Nanobody edits against a phage gp6-like head-tail connector protein

Target, the gp6-like head-tail connector protein: MDEQTLQQLLSDLKDRLRITWNEEDEYLKKLIQRSETYLSELTNASFDFSKEEWPKEILLERCRYVYNNAGDEFERNFQHELSRLILHVAIGKVGVIRGGETVSGDVQ

Starting binder, a 115-residue nanobody: EVQLVESGGGLVQAGESLRLSCAASGSLSSIFLMGWYRQPPGKQREGVAAIKSSGRIAYAESVKGRFAISKANAKNTVYLQMNSLRPEDTAVYYCKVIDEDNVYWGQGTQVTVSS

Structure prediction before any mutation:
Amino acid sequence: MDEQTLQQLLSDLKDRLRITWNEEDEYLKKLIQRSETYLSELTNASFDFSKEEWPKEILLERCRYVYNNAGDEFERNFQHELSRLILHVAIGKVGVIRGGETVSGDVQ
Amino acid sequence: EVQLVESGGGLVQAGESLRLSCAASGSLSSIFLMGWYRQPPGKQREGVAAIKSSGRIAYAESVKGRFAISKANAKNTVYLQMNSLRPEDTAVYYCKVIDEDNVYWGQGTQVTVSS
């Protein structure tokens, strides 16, 4: 993802975690990037998190769960939502990035 | 496996002091940061103070000048000196350690400040 999107996700994540300092930023960025990889591998797709609110909310919630040492609970609690996301990506209902360009499912 | 053992909580009167400690044990990789969070009654957990392995320190605005974080390098131990305590400091206080890959949390220790 580009740097501007990463910085916005970092800001949103810090608000969600109630962190008011920058001293954890390197760890939080790693967590965001690992959660991006998690979703990419799960869905076989890449997302523009500046445009796609549903993948963004799932990414931030995974970050919150992992940060609070509850990563296994994330999959259990989000099982149905993750299955729905996978389906919607596969049928073109969620915008994805291919070859560096966004391919929107909404433009069908 | 990593374990965090917290101590030092209790009941005190406003204006008094407490010192929290947290010892980290087990197979720790390079510690990046140690810190303290708290959860006030009926509220979300919030950051209180953090100290990086480099020695850089951060505080929440509400505790600056009253709380001091420190560490004992040889013991993988972080401390929180809490001075001039107020009733709004009442919370469960959690120790946190971040190593290269993971965040670890203590069990929490109750701090109660009566007026």

The site combines a target loop, including R18, W21 and E23, with helical residues such as E24, Y27, R34 and Y67. The nanobody meets it with its three CDR loops and its framework. Numbering is sequential along each chain, with no antibody scheme applied. All structures and binding outcomes here are computed, and none has been tested experimentally. Each trial edits the incumbent, the best design so far.

1. Q: What comes of L to H at position 33, A to L at position 58 and N to L at position 102? A: The variant ranks far lower. In the starting binder, L33 in CDR1 rests on target E23, A58 in CDR2 on target W21, and N102 in CDR3 grazes target Y27. The variant has no reliable pose, and no single edit can be blamed.

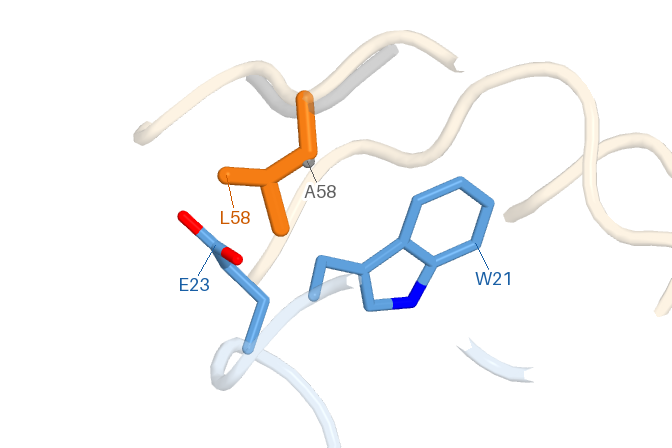
A to L at position 58, overlaid on the earlier pose near target W21 and E23, with the old side chain gray, the new orange and target residues blue. Here and below, any dashes link polar atoms that lie close in one sampled model; only those that persist from model to model count as bonds in the text.

2. Q: What about I to A at position 57, I to N at position 98 and V to H at position 103? A: This design is predicted to bind better and becomes the incumbent. In CDR2, position 57 gives up a faint touch on target E23. In CDR3, I98 packs against target E24 and Y27, whereas N98 only brushes E24. H103, like the valine, lies against target Y27 and Y67. Elsewhere, binder Y37 and D101 lose hydrogen bonds, and Q44 leaves target R18. Histidine may suit the tyrosines, but the contacts do not explain the gain.

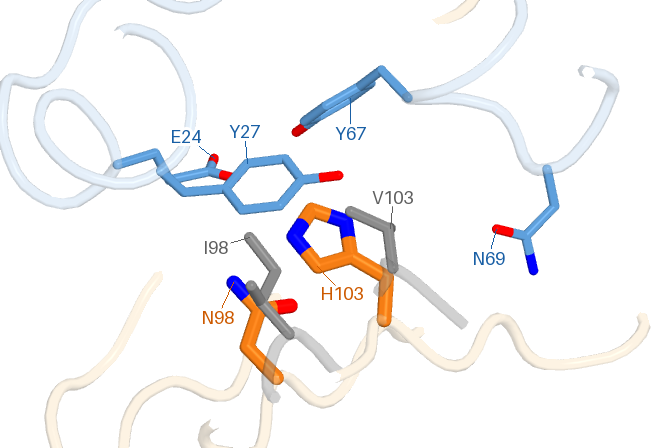
V to H at position 103 and I to N at position 98, with target E24, Y27, Y67 and N69.

3. Q: How does Y to F at position 59 fare? A: It ranks lower. This CDR2 tyrosine skims target T20 and W21, while phenylalanine skims only W21, and binder Q44 regains target R18. The hydroxyl may help beside polar T20, though the contact is faint.

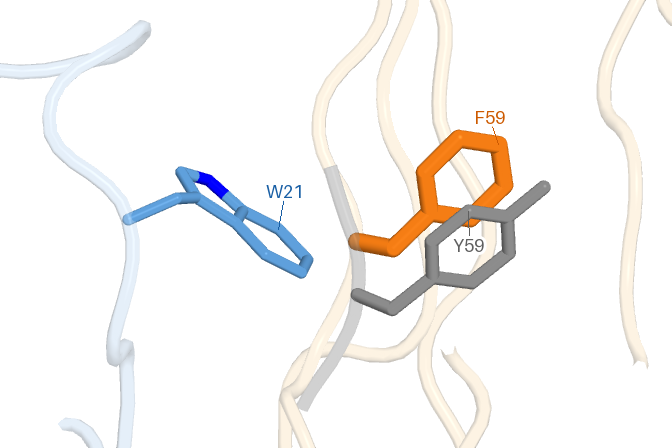
Y to F at position 59, with target W21.

4. Q: What follows from H to V at position 103? A: The reversal is a predicted loss. Histidine packs on target Y27 and Y67, but valine leaves no dependable pose. With A57 and N98 present, a polar ring seems to suit these tyrosines better than a small branched chain.

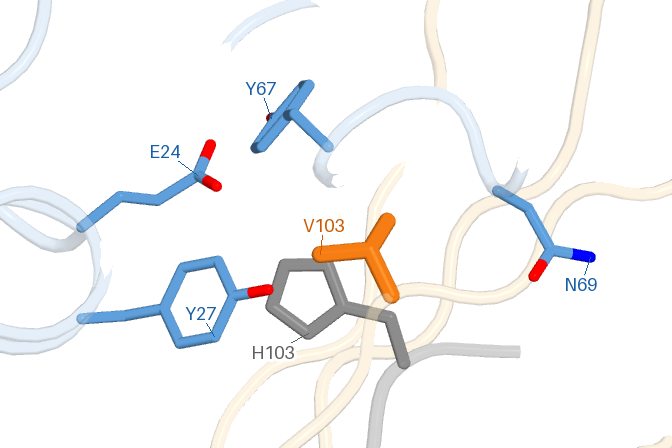
H to V at position 103, with target E24, Y27, Y67 and N69.

5. Q: And A to P at position 50? A: Proline comes out behind in the prediction. Both residues sit against target W21, and binder Q44 picks up target R18. The contacts show no cause, though proline may strain the CDR2 backbone.

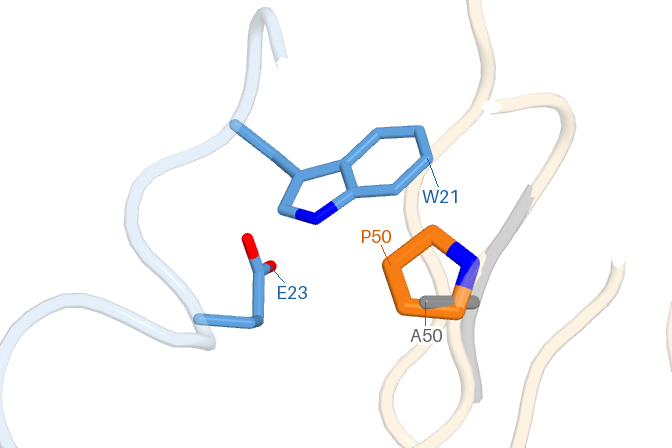
A to P at position 50, with target W21 and E23.

6. Q: What does A to F at position 50 do? A: It brings a large predicted loss, with no convincing pose. Alanine's methyl group meets target W21, and there is probably too little room for a ring.

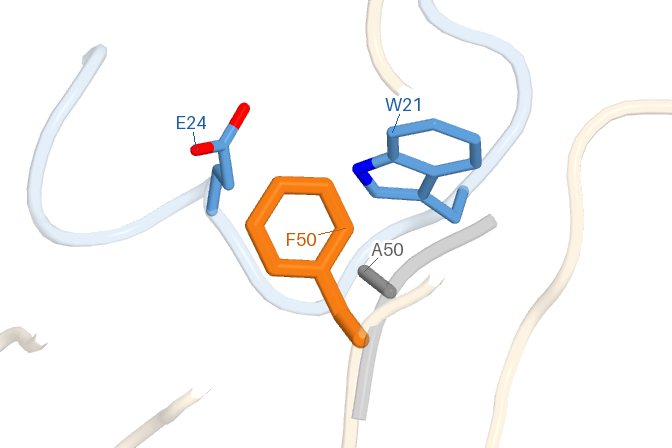
A to F at position 50, with target W21 and E24.

7. Q: How does A to Y at position 58 turn out? A: It is predicted to bind far worse. Binder A58 also lies against target W21, and tyrosine gives no settled pose. A broad, rigid ring may crowd the tryptophan.

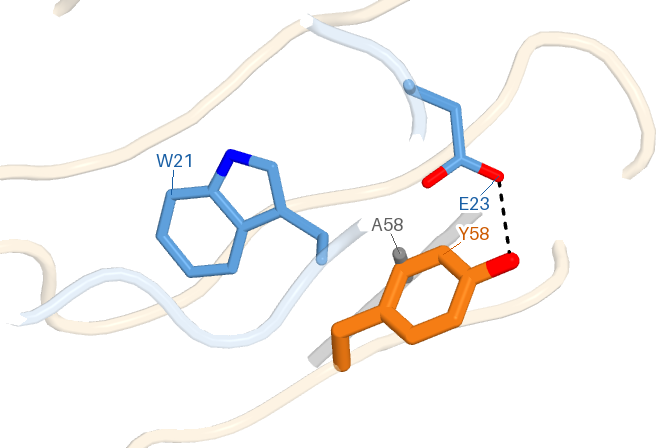
A to Y at position 58, with target W21 and E23.

8. Q: What about A to M at position 58? A: The ranking is about level, so alanine stays. Methionine keeps the contact with target W21 and extends to E23, while binder W105 loses target N69. A flexible chain apparently fits, without a net benefit.

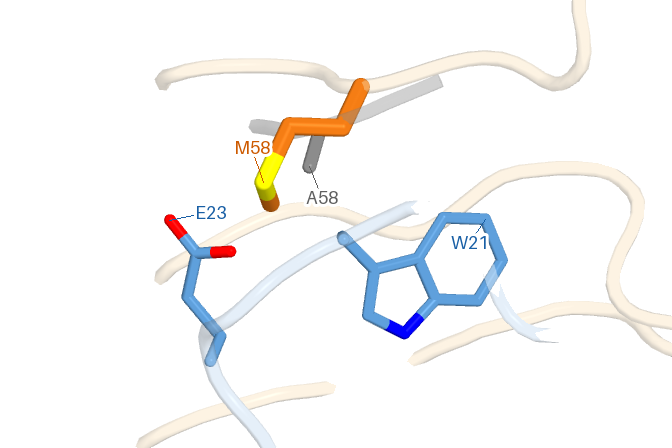
A to M at position 58, with target W21 and E23.

9. Q: What comes of L to Y at position 33, A to L at position 58 and K to R at position 96? A: The combination ranks far lower. In the incumbent, L33 rests on target E23 and E24, and A58 on W21. Binder K96, in CDR3, forms a salt bridge with target E24 and a hydrogen bond with Y67. No reliable pose remains. All three side chains grow, so crowding is plausible but cannot be pinned on one.

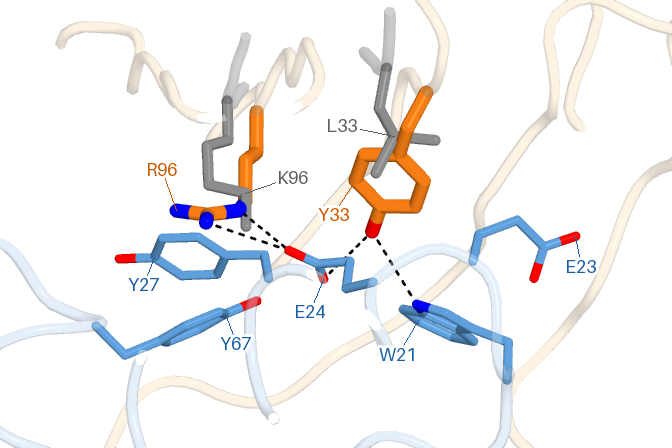
L to Y at position 33 and K to R at position 96, with target W21, E23, E24, Y27 and Y67.

10. Q: What about L to N at position 33, A to I at position 50 and K to W at position 96? A: The prediction puts this variant behind. N33 only grazes target E23, where leucine covers E23 and E24. I50 adds E23 to its W21 contact, and W96 packs on E24 without lysine's salt bridge or bond to Y67. Binder Y37 shifts its hydrogen bond from target E24 to Y67, and A58 leaves W21. Lost polar contacts with E24 may outweigh the new packing.

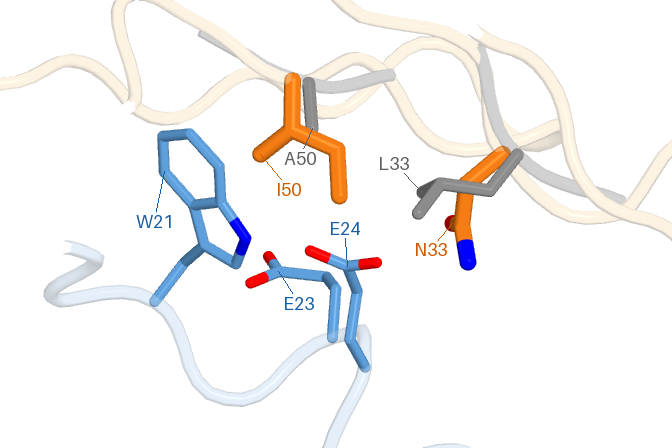
A to I at position 50 and L to N at position 33, with target W21, E23 and E24.

11. Q: How does K to Q at position 96 fare? A: It is predicted to bind far worse, and its pose is uncertain. Lysine bonds to target E24 and Y67. Glutamine is shorter and neutral, so losing the charge pairing with E24 is a likely contributor.

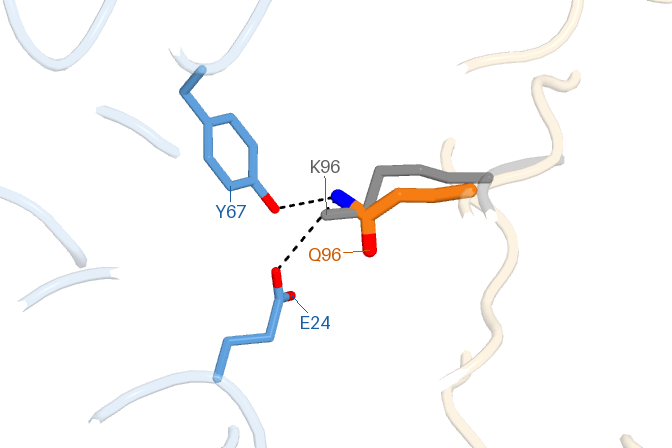
K to Q at position 96, with target E24 and Y67.

12. Q: What does K to F at position 52 do? A: It ranks about the same, and lysine stays. In CDR2, K52 packs on target E23, while phenylalanine also reaches W21. Binder F32 gains target E23 and Y37 gains Y67. The extra contacts bring no predicted advantage, and the charge here seems dispensable.

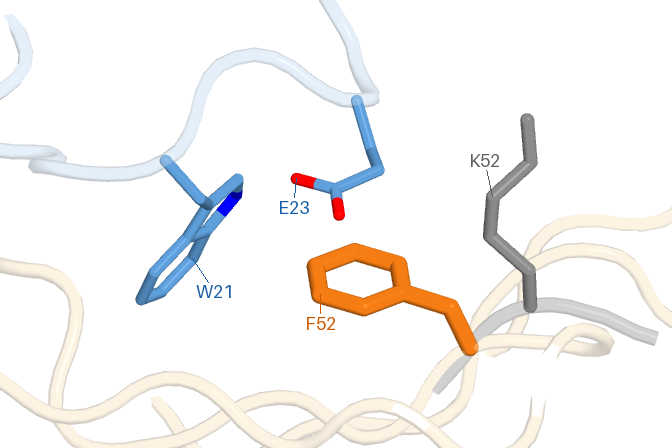
K to F at position 52, with target W21 and E23.

13. Q: What follows from L to V at position 33, A to F at position 58 and K to R at position 96? A: The result is a large predicted loss. The original residues engage target E23, E24, W21 and Y67, but the variant cannot be placed with confidence. The ring at 58 is suspect, given trial 7, although the other edits may contribute.

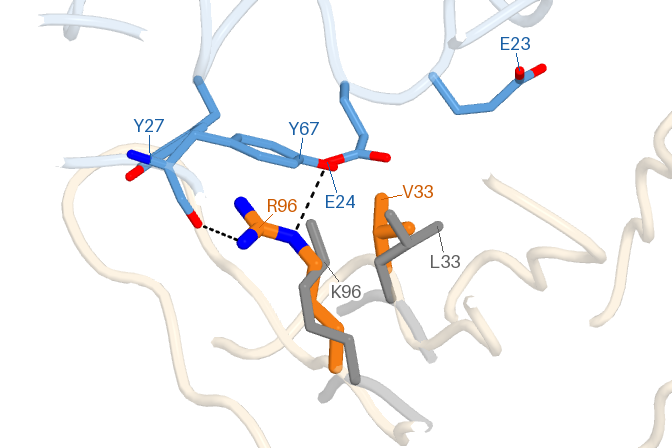
K to R at position 96 and L to V at position 33, with target E23, E24, Y27 and Y67.

14. Q: And L to M at position 33? A: Methionine ranks lower. Like leucine, it packs on target E23 and E24, and binder Q44 regains target R18. The contacts leave the loss unexplained.

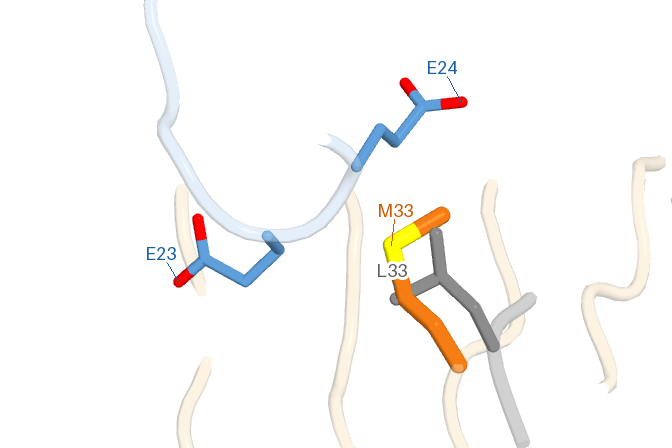
L to M at position 33, with target E23 and E24.

15. Q: How does A to R at position 58 turn out? A: It is a predicted gain and becomes the incumbent. Arginine keeps alanine's contact with target W21, packs on E23 and forms a salt bridge with it. Methionine reaches both residues without improving the rank, so the charge probably makes the difference.

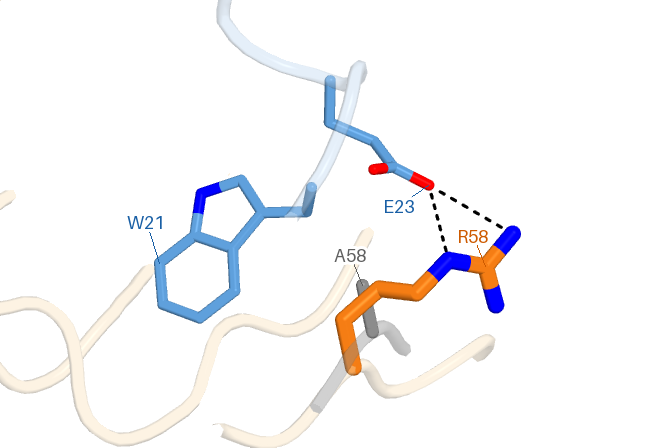
A to R at position 58, with target W21 and E23.

16. Q: What about L to I at position 28? A: It comes out ahead in the prediction and is carried forward. Neither residue at this CDR1 position holds a steady target contact, though binder W105 gains packing on target N68. Any effect is presumably indirect, perhaps through loop shape.

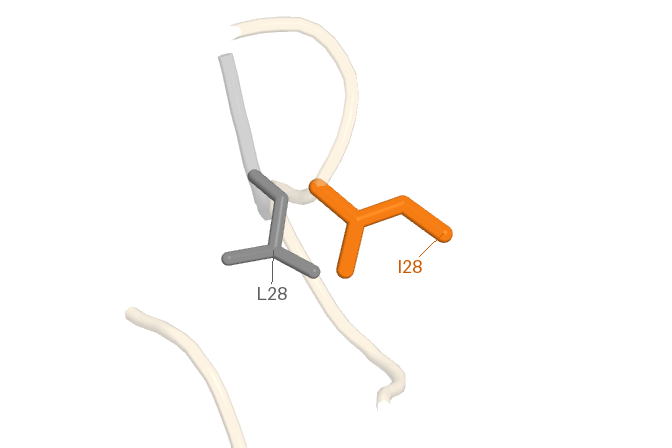
L to I at position 28, with no target residue near enough to draw.

17. Q: What does R to S at position 58 do? A: The variant ranks far lower. Serine still touches target W21 and hydrogen-bonds to E23, but loses the salt bridge and the packing on E23. A short, neutral donor seems a poor substitute for arginine's reach and charge.

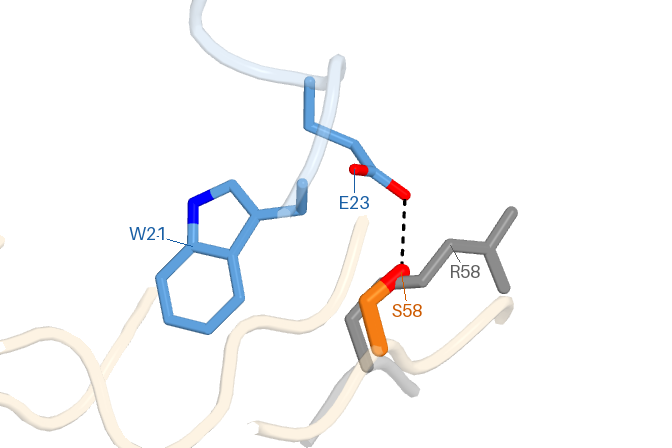
R to S at position 58, with target W21 and E23.

18. Q: How does D to P at position 101 fare? A: It is predicted to bind far worse. This CDR3 aspartate, initially paired with target R34, forms a salt bridge with target K30 in the incumbent. Proline makes no lasting contact, and binder H103 loses a hydrogen bond to the backbone of target Y67. Both lost charge and a distorted loop may contribute.

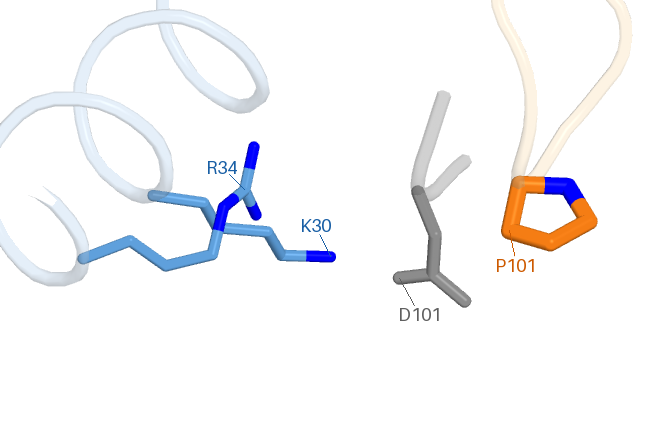
D to P at position 101, with target K30 and R34.

The best design comes from trial 16 and carries I28, A57, R58, N98 and H103. It ranks far higher than the start, with moderate confidence in its predicted interface.

Final binder: EVQLVESGGGLVQAGESLRLSCAASGSISSIFLMGWYRQPPGKQREGVAAIKSSGRARYAESVKGRFAISKANAKNTVYLQMNSLRPEDTAVYYCKVNDEDNHYWGQGTQVTVSS

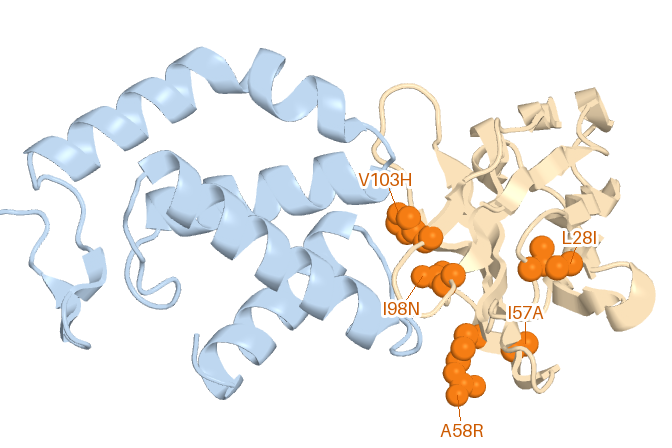
The final complex, with the target pale blue, the binder pale orange and side chains that differ from the start as orange spheres.

The predictions favor a binder that answers the target's charges and fits closely around its aromatic residues. That means arginine at 58 for target W21 and E23, lysine at 96 for E24, aspartate at 101 for K30, and histidine at 103 for Y27 and Y67. They also favor a small alanine at 50, leucine at 33, tyrosine at 59 and, indirectly, isoleucine at 28. Framework contacts, never edited here, complete the interface: binder Y37 meets target W21 and E24, E46 and G47 meet R18, and W105 lies on Y67, N68 and N69. The predictions argue against aromatic rings at 50 or 58, proline at 50 or 101, and short neutral replacements for R58 or K96.